# A nanobody against a DUF2116 zinc-ribbon protein

The starting design is a 126-residue nanobody that rests mainly through CDR3 on the strands and loops of its target, a DUF2116 family Zn-ribbon domain-containing protein from Bacteroidota.

Starting design: EVQLVESGGGVVQPGGSLRLSCAASGFTFSRYSTYWYRQAAGIERELIASISSRGITYYVKSVKGRFTISRDNSENTMYLQMNSLRAEDTGLYYCAKSPFDYRGGFGALDDDIDYWGQGTLVTVSS

Target: MKCLQCEKETFGRSDKKFCSPECRNEYNNERYRREQKAVIDINKTLKKNRMILKRLNPEGKIVVPSEILLKAGFDLEYFTNIYTTKNGREYRFCYDYGYYYDDEKDSYLLVKKFEEDN

Backbone model:
């Protein structure tokens, strides 16, 4: 079998995954760094989205054409949670700033919610 | 639990005045915009006035100049002073709050309301 890290031949038991403790440690460290990077990159996108929403919505509620939101570089695939109002609207939130698509007007209704309320 | 309790409704002659109160509890009143709606018989509730957390007001055309919305954050109370009342002002008056932080003087943009009061009846008749 080949070592999972260095790809050199492994000897001994058939379930041996690494040729040395050093290769095991290096493999585990690289895996951790890749996992850490993915989390960091996703959160960078979420933070960018939140800043775009905040910039477009200084007073806490506004309607913007969909083109304006997208031109600002907003990434619709990244949000932290969904909030459904009693009227049935599903707002997506990047932390404390939310958006709702109105397909009749081709526009977004931007809102803000207090993070620490209750 | 969130509660909104209206009071001050009654029967009044045309040209008269009433002051409505909305006592709020169960949330941080000073952080939220609050609203007055009214409902005439057979009609959907309509927004008539709003006041933001910063004290910025909005009125629909039919009440502007006759009604004054205000708030007292120390008493967790919103008010509606209604002057020069007309027969068409008759209806149930509701206070309401949105779940969202809205600080501007921008009017009602199809607002989501998470809590309503029970309503107080205003009747304007001779």
């Amino acid at each position: 079998m080949k070592c999972l890290q260095c790809e050199k031949e492994t000897f001994g038991r058939s379930d041996k995954k690494f040729c040395s403790p050093e290769c095991r440690n290096e493999y585990n460290n690289e895996r951790y760094r890749r996992e850490q990077k993915a989390v960091i990159d996703i959160n960078k996108t979420l933070k960018k989205n939140r800043m775009i929403l905040k910039r477009l919505n200084p007073e806490g509620k506004i309607v913007v054409p969909s083109e304006i939101l997208l031109k600002a570089g907003f990434d619709l695939e990244y949000f932290t949670n969904i909030y459904t109002t009693k009227n049935g609207r599903e707002y997506r939130f990047c932390y404390d700033y939310g958006y709702y698509y109105d397909d009749e007007k081709d526009s977004y209704l931007l809102v803000k919610k207090f993070e620490e309320d209750n | 639990e969130v509660q909104l309790v209206e009071s001050g409704g009654g029967v009044v002659q045309p040209g008269g005045s009433l002051r409505l109160s909305c006592a709020a509890s169960g949330f941080t009143f000073s952080r939220y915009s609050t609203y007055w709606y009214r409902q005439a018989a057979g009609i959907e509730r309509e927004l008539i006035a709003s006041i933001s957390s910063r004290g910025i007001t909005y009125y629909v055309k039919s009440v502007k100049g006759r009604f004054t919305i205000s708030r007292d954050n120390s008493e967790n109370t919103m008010y509606l002073q209604m002057n020069s009342l007309r027969a068409e002002d008759t209806g149930l008056y509701y206070c309401a709050k949105s779940p969202f932080d809205y600080r501007g003087g921008f009017g009602a943009l199809d607002d989501d309301i998470d809590y309503w009061g029970q309503g107080t009846l205003v009747t304007v008749s001779s």

Numbering runs sequentially along each chain, not by an antibody scheme. All structures and outcomes here are computed predictions, not experimental measurements.

Binder F100 lies against a patch that includes target Y91, F93 and V111. Binder D101 and R103 make backbone hydrogen bonds with target K112 and E59, respectively, while CDR1 reaches target F114 and D117.

## Round 1: G104R/Y115R

In predicted binding, is G104R/Y115R an improvement or a regression over the starting design?

Result: A large regression. The original CDR3 residues only graze target E59 and K86, and the variant cannot be placed reliably. Added bulk or positive charge may suit this lysine-rich surface poorly. The starting design remains the current lead.

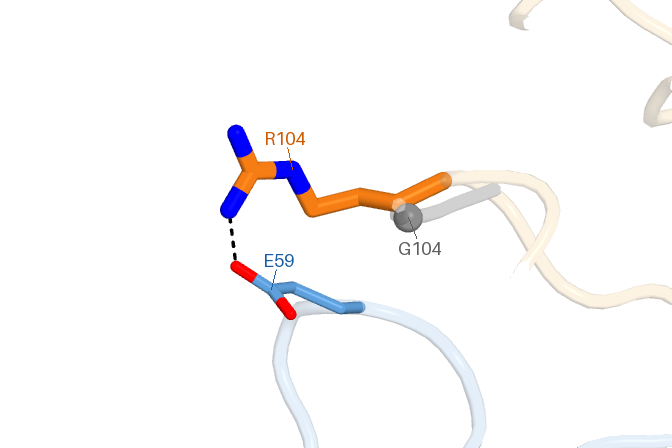
G104R near target E59, with the old side chain gray, the new one orange and the target blue. Here and below, any dashes link polar atoms that lie close in one sampled model; the text goes by what most predictions agree on, which may be fewer bonds.

## Round 2: R31M/P99Y

Is the nanobody expected to bind worse after R31M/P99Y than the current lead does?

Result: Yes, worse, so both mutations are dropped. In the lead, R31 rests on target F114 and P99 on target Y83. The variant's placement is uncertain, leaving the cause unresolved.

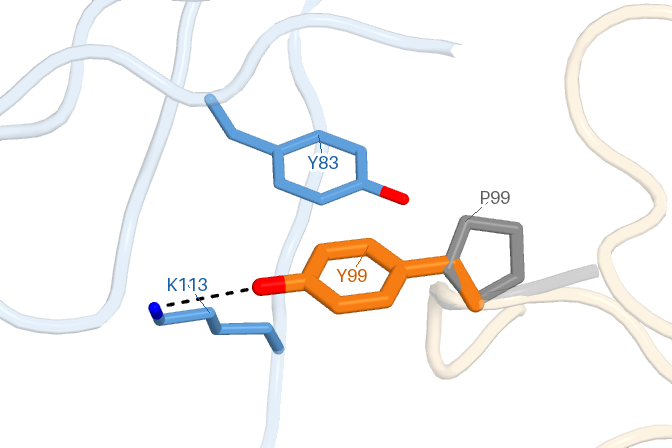
P99Y with target Y83 and K113.

## Round 3: F100S/F106M

Is F100S/F106M modelled as a stronger or weaker binder than the current lead?

Result: Weaker, and the lead stands. Binder F100 contacts target Y83, T85, Y91, F93 and V111 through K113, whereas F106 only brushes target K61. Serine probably cannot fill the phenylalanine's place, though the mutations are not separated and no dependable pose emerges.

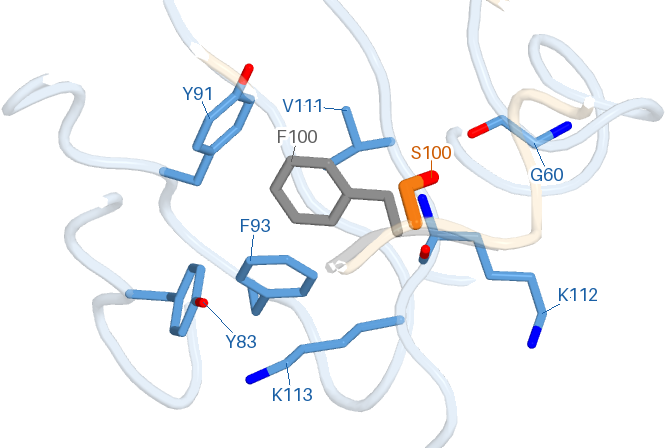
F100S laid onto the earlier pose, with target residues including Y91, F93 and V111.

## Round 4: T28Y

Does T28Y improve predicted binding over the current lead, or set it back?

Result: It sets it back and is discarded. T28 in CDR1 hardly reaches target D117. Tyrosine may be too bulky here, but there is no trustworthy pose to confirm that.

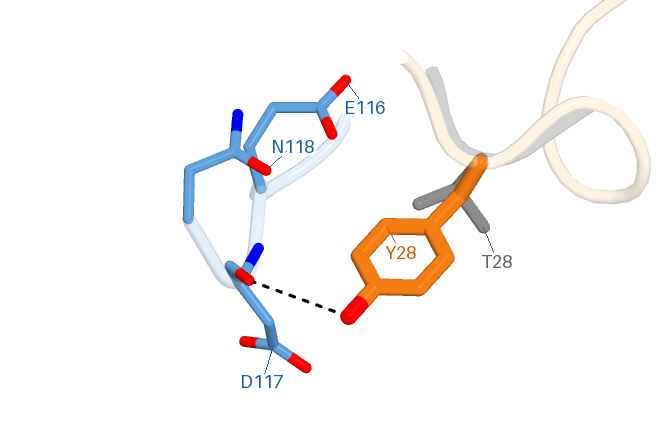
T28Y with target E116, D117 and N118.

## Round 5: Y102F/R103A

After Y102F/R103A, is predicted binding worse than the current lead's?

Result: Yes, it is worse, and neither mutation stays. Binder Y102 lies against target G60 and K61, while R103 hydrogen-bonds to the backbone of target P58 and E59. Removing the arginine side chain may loosen the hold on this loop, but the variant's contacts are uncertain.

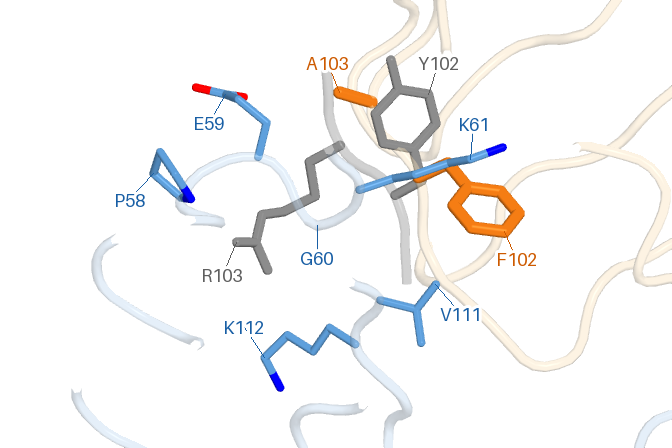
Y102F/R103A with target P58 through K61, V111 and K112.

## Round 6: D101V

Is D101V predicted to bind more strongly or more weakly than the current lead?

Result: More strongly, and it becomes the lead. This CDR3 position gives up its salt bridge and packing with target K112 but keeps the backbone hydrogen bond to it and the contact with target F114. Binder Y102 also gains contact with target E59. A plausible reading is that valine suits both an extended backbone and a nonpolar neighbor.

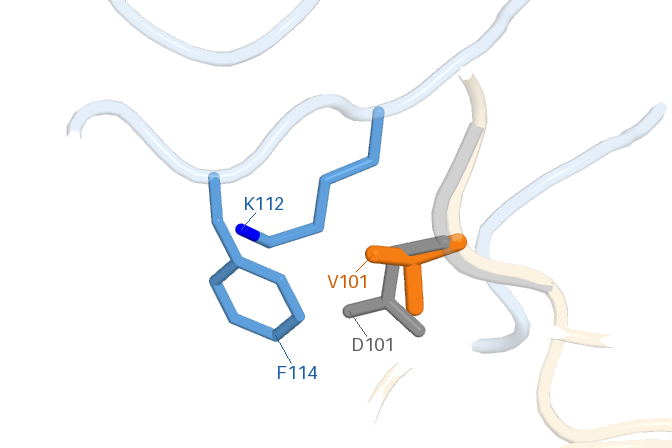
D101V with target K112 and F114.

## Round 7: S98D/Y102S

For modelled binding, is S98D/Y102S an improvement or a regression over the current lead?

Result: An improvement, and both mutations carry forward. Binder S98 has no lasting contact, whereas D98 forms a salt bridge with target K61. Serine at 102 keeps touching that lysine but loses target E59. Binder Y35, F100 and F106 also engage the lysine, which may outweigh the lost links from R54 to target E59 and from D112 to target T85.

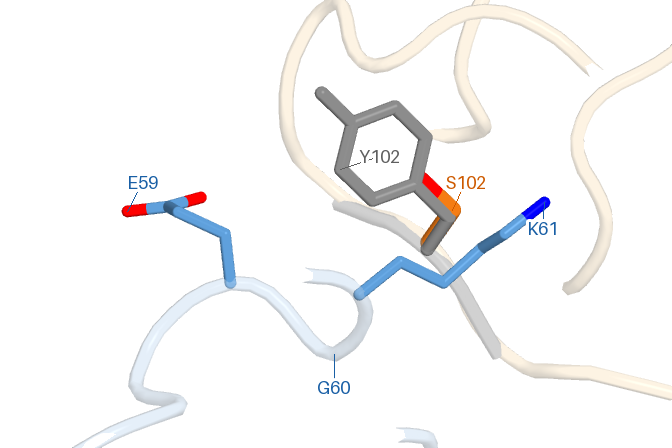
Y102S with target E59, G60 and K61.

## Round 8: G107L

Does G107L make a worse predicted binder than the current lead?

Result: No, about the same, and the lead is unchanged. The CDR3 glycine skims target K61, and leucine finds no steady partner, so its extra nonpolar surface apparently goes unused. Binder V101 loses contact with target E115.

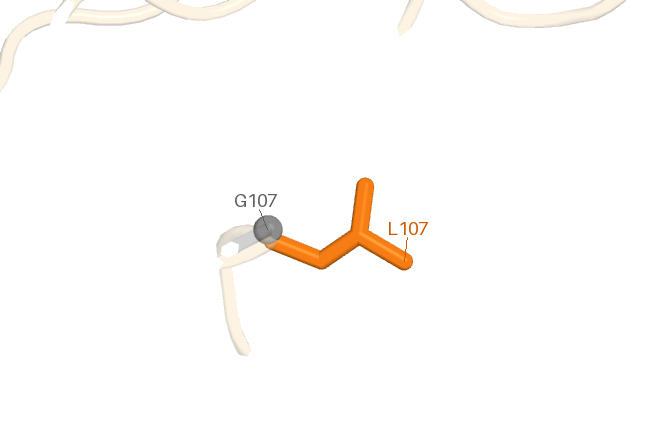
G107L, with no target residue close enough to draw.

## Round 9: Y58K/P99R

Is Y58K/P99R expected to be a stronger or weaker binder than the current lead?

Result: Stronger, so the pair is kept. R99 retains proline's packing against target Y83 and adds a hydrogen bond to it. CDR1 gains contacts with target F114 and D117, while losses include binder F100's contact with target Y83 and Y35's bond to target K61. Binder position 58, in CDR2, has no stable contact either way, making R99 the likelier but unproven contributor.

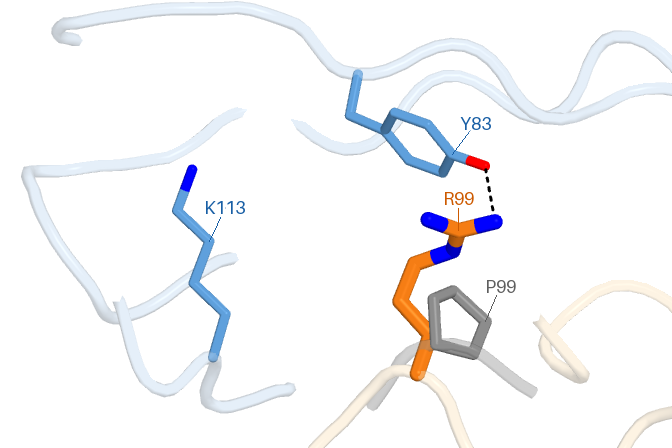
P99R with target Y83 and K113.

## Round 10: Y32D/L109D

In computed binding, is Y32D/L109D an advance or a regression from the current lead?

Result: A regression, and it is set aside. Binder position 32 trades its hydrogen bond and packing with target D117 for contact with target F114. Binder position 109, previously marginal, gains a salt bridge with target R89, and binder V2, G26 and F27 gain contacts too. Placing aspartate near the target's acidic tail may cost more than these provide.

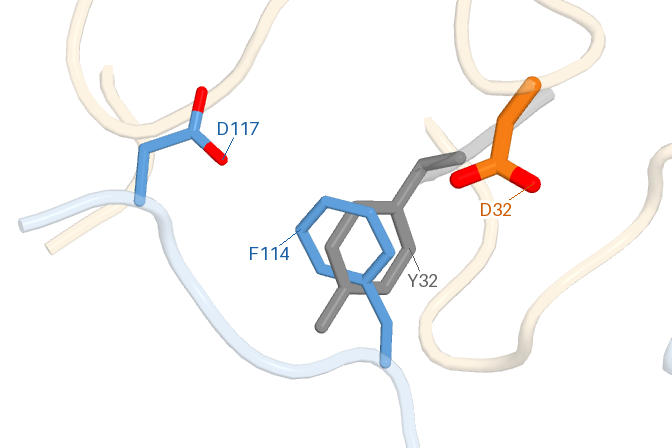
Y32D with target F114 and D117.

## Round 11: S33A/S102E

Is the nanobody predicted to bind worse with S33A/S102E than the current lead does?

Result: No, better, and this is the new lead. E102 settles against target K61, which serine only grazes, plausibly helped by their opposite charges. Binder T28 gains a hydrogen bond to target E116, and R103 a salt bridge with target E59. Binder position 33 makes no steady contact before or after, though an indirect contribution is possible.

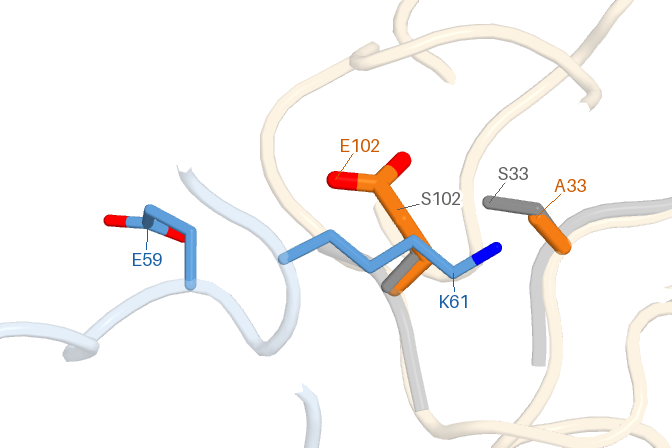
S33A/S102E with target E59 and K61.

## Round 12: R99Y/E102D

Is predicted binding stronger or weaker for R99Y/E102D than for the current lead?

Result: Neither; it is about on par, so the lead holds. Y99 loses the hydrogen bond to target Y83 but lies against target Y83, K113 and N118. D102 preserves both the negative charge and the contact with target K61. Broader packing may offset lost polar contacts, including binder D112's salt bridge with that lysine.

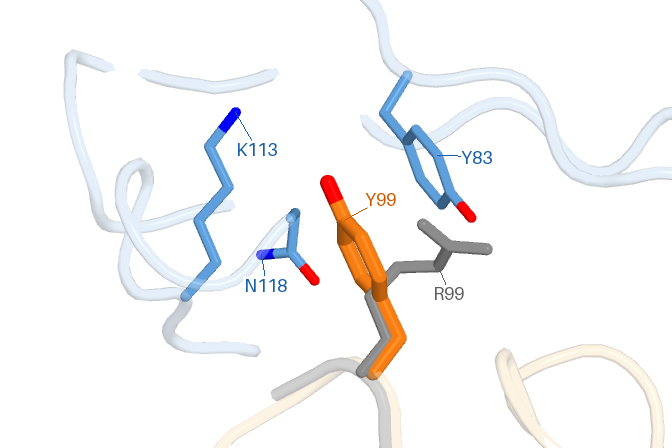
R99Y with target Y83, K113 and N118.

## Round 13: R31S

Is R31S an improvement or a regression over the current lead in expected binding?

Result: Neither; it performs on par and is not adopted. This CDR1 position shifts its contact from target F114 to E115. Binder Y32 gains a hydrogen bond to the backbone of target K113, while T28 loses its bond to target E116. The arginine appears dispensable in this design.

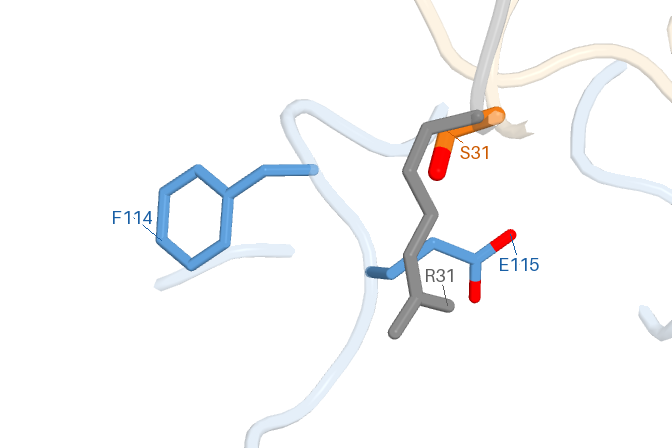
R31S with target F114 and E115.

## Round 14: R99I/E102S

Does modelled binding fall below the current lead's after R99I/E102S?

Result: No, it is about the same, and the lead stays. I99 rests on target Y83 and T85 without arginine's hydrogen bond, and S102 only skims target E59 and K61. Binder D111 exchanges hydrogen bonds with target T85 and the N87 backbone for a salt bridge with target R89. These changes may roughly cancel.

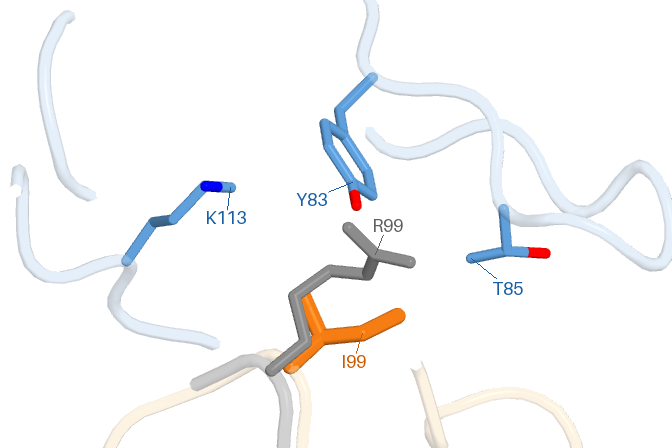
R99I with target Y83, T85 and K113.

## Round 15: Y32G/D111L

Is Y32G/D111L a stronger or weaker predicted binder than the current lead?

Result: Far weaker, and it is rejected. Binder position 32 loses its hydrogen bond to target E116. Leucine cannot reproduce D111's hydrogen bonds to target T85 and N87, and merely brushes target K61. The pose shifts, adding contacts with target F114 and D117 but breaking binder R99's bond to target Y83. Either mutation, or both, could be responsible.

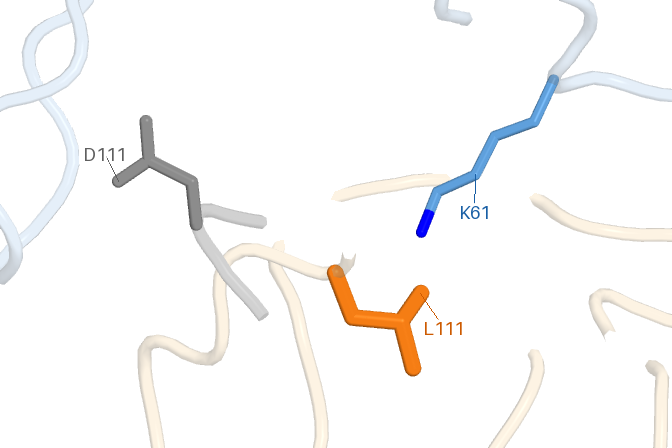
D111L near target K61, with the old binder laid onto the new pose.

## The best design

The round 11 design is best overall and is predicted to bind far better than the start. It carries S33A/Y58K/S98D/P99R/D101V/Y102E, and its interface is modelled with confidence.

Final design: EVQLVESGGGVVQPGGSLRLSCAASGFTFSRYATYWYRQAAGIERELIASISSRGITKYVKSVKGRFTISRDNSENTMYLQMNSLRAEDTGLYYCAKDRFVERGGFGALDDDIDYWGQGTLVTVSS

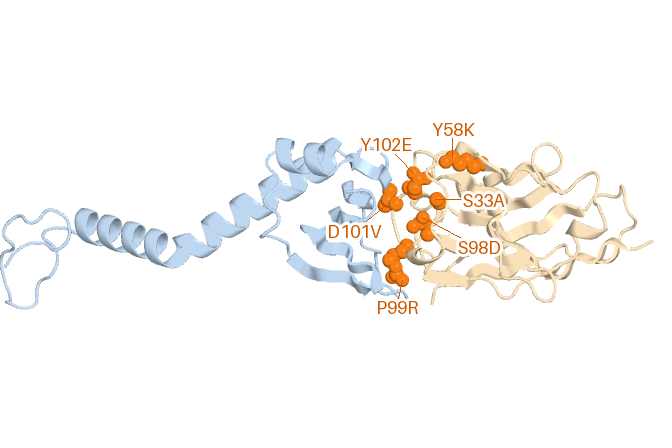
The final complex, with the target pale blue, the binder pale orange and side chains that differ from the start as orange spheres.

## What this target wants

The predictions favor a CDR3 with a nonpolar center: aromatic F100 against target Y91, F93 and V111, and V101 beside target F114 with its backbone bonded to target K112. Around target K61 they favor acidic side chains, supplied by D98, E102 and D112, the last also pairing with target R89. Binder R103 holds the target loop at P58 and E59. Position 99 covers target Y83 with arginine, though tyrosine and isoleucine do comparably alongside changes at 102.

At the edges, the predictions favor hydrogen-bonding residues: T28 and Y32 toward target E116, and D111 toward target T85 and N87. They disfavor tyrosine at binder position 28. On the evidence of paired mutations only, they also argue against shrinking F100, Y32 or R103, making D111 nonpolar, or adding arginines at 104 and 115.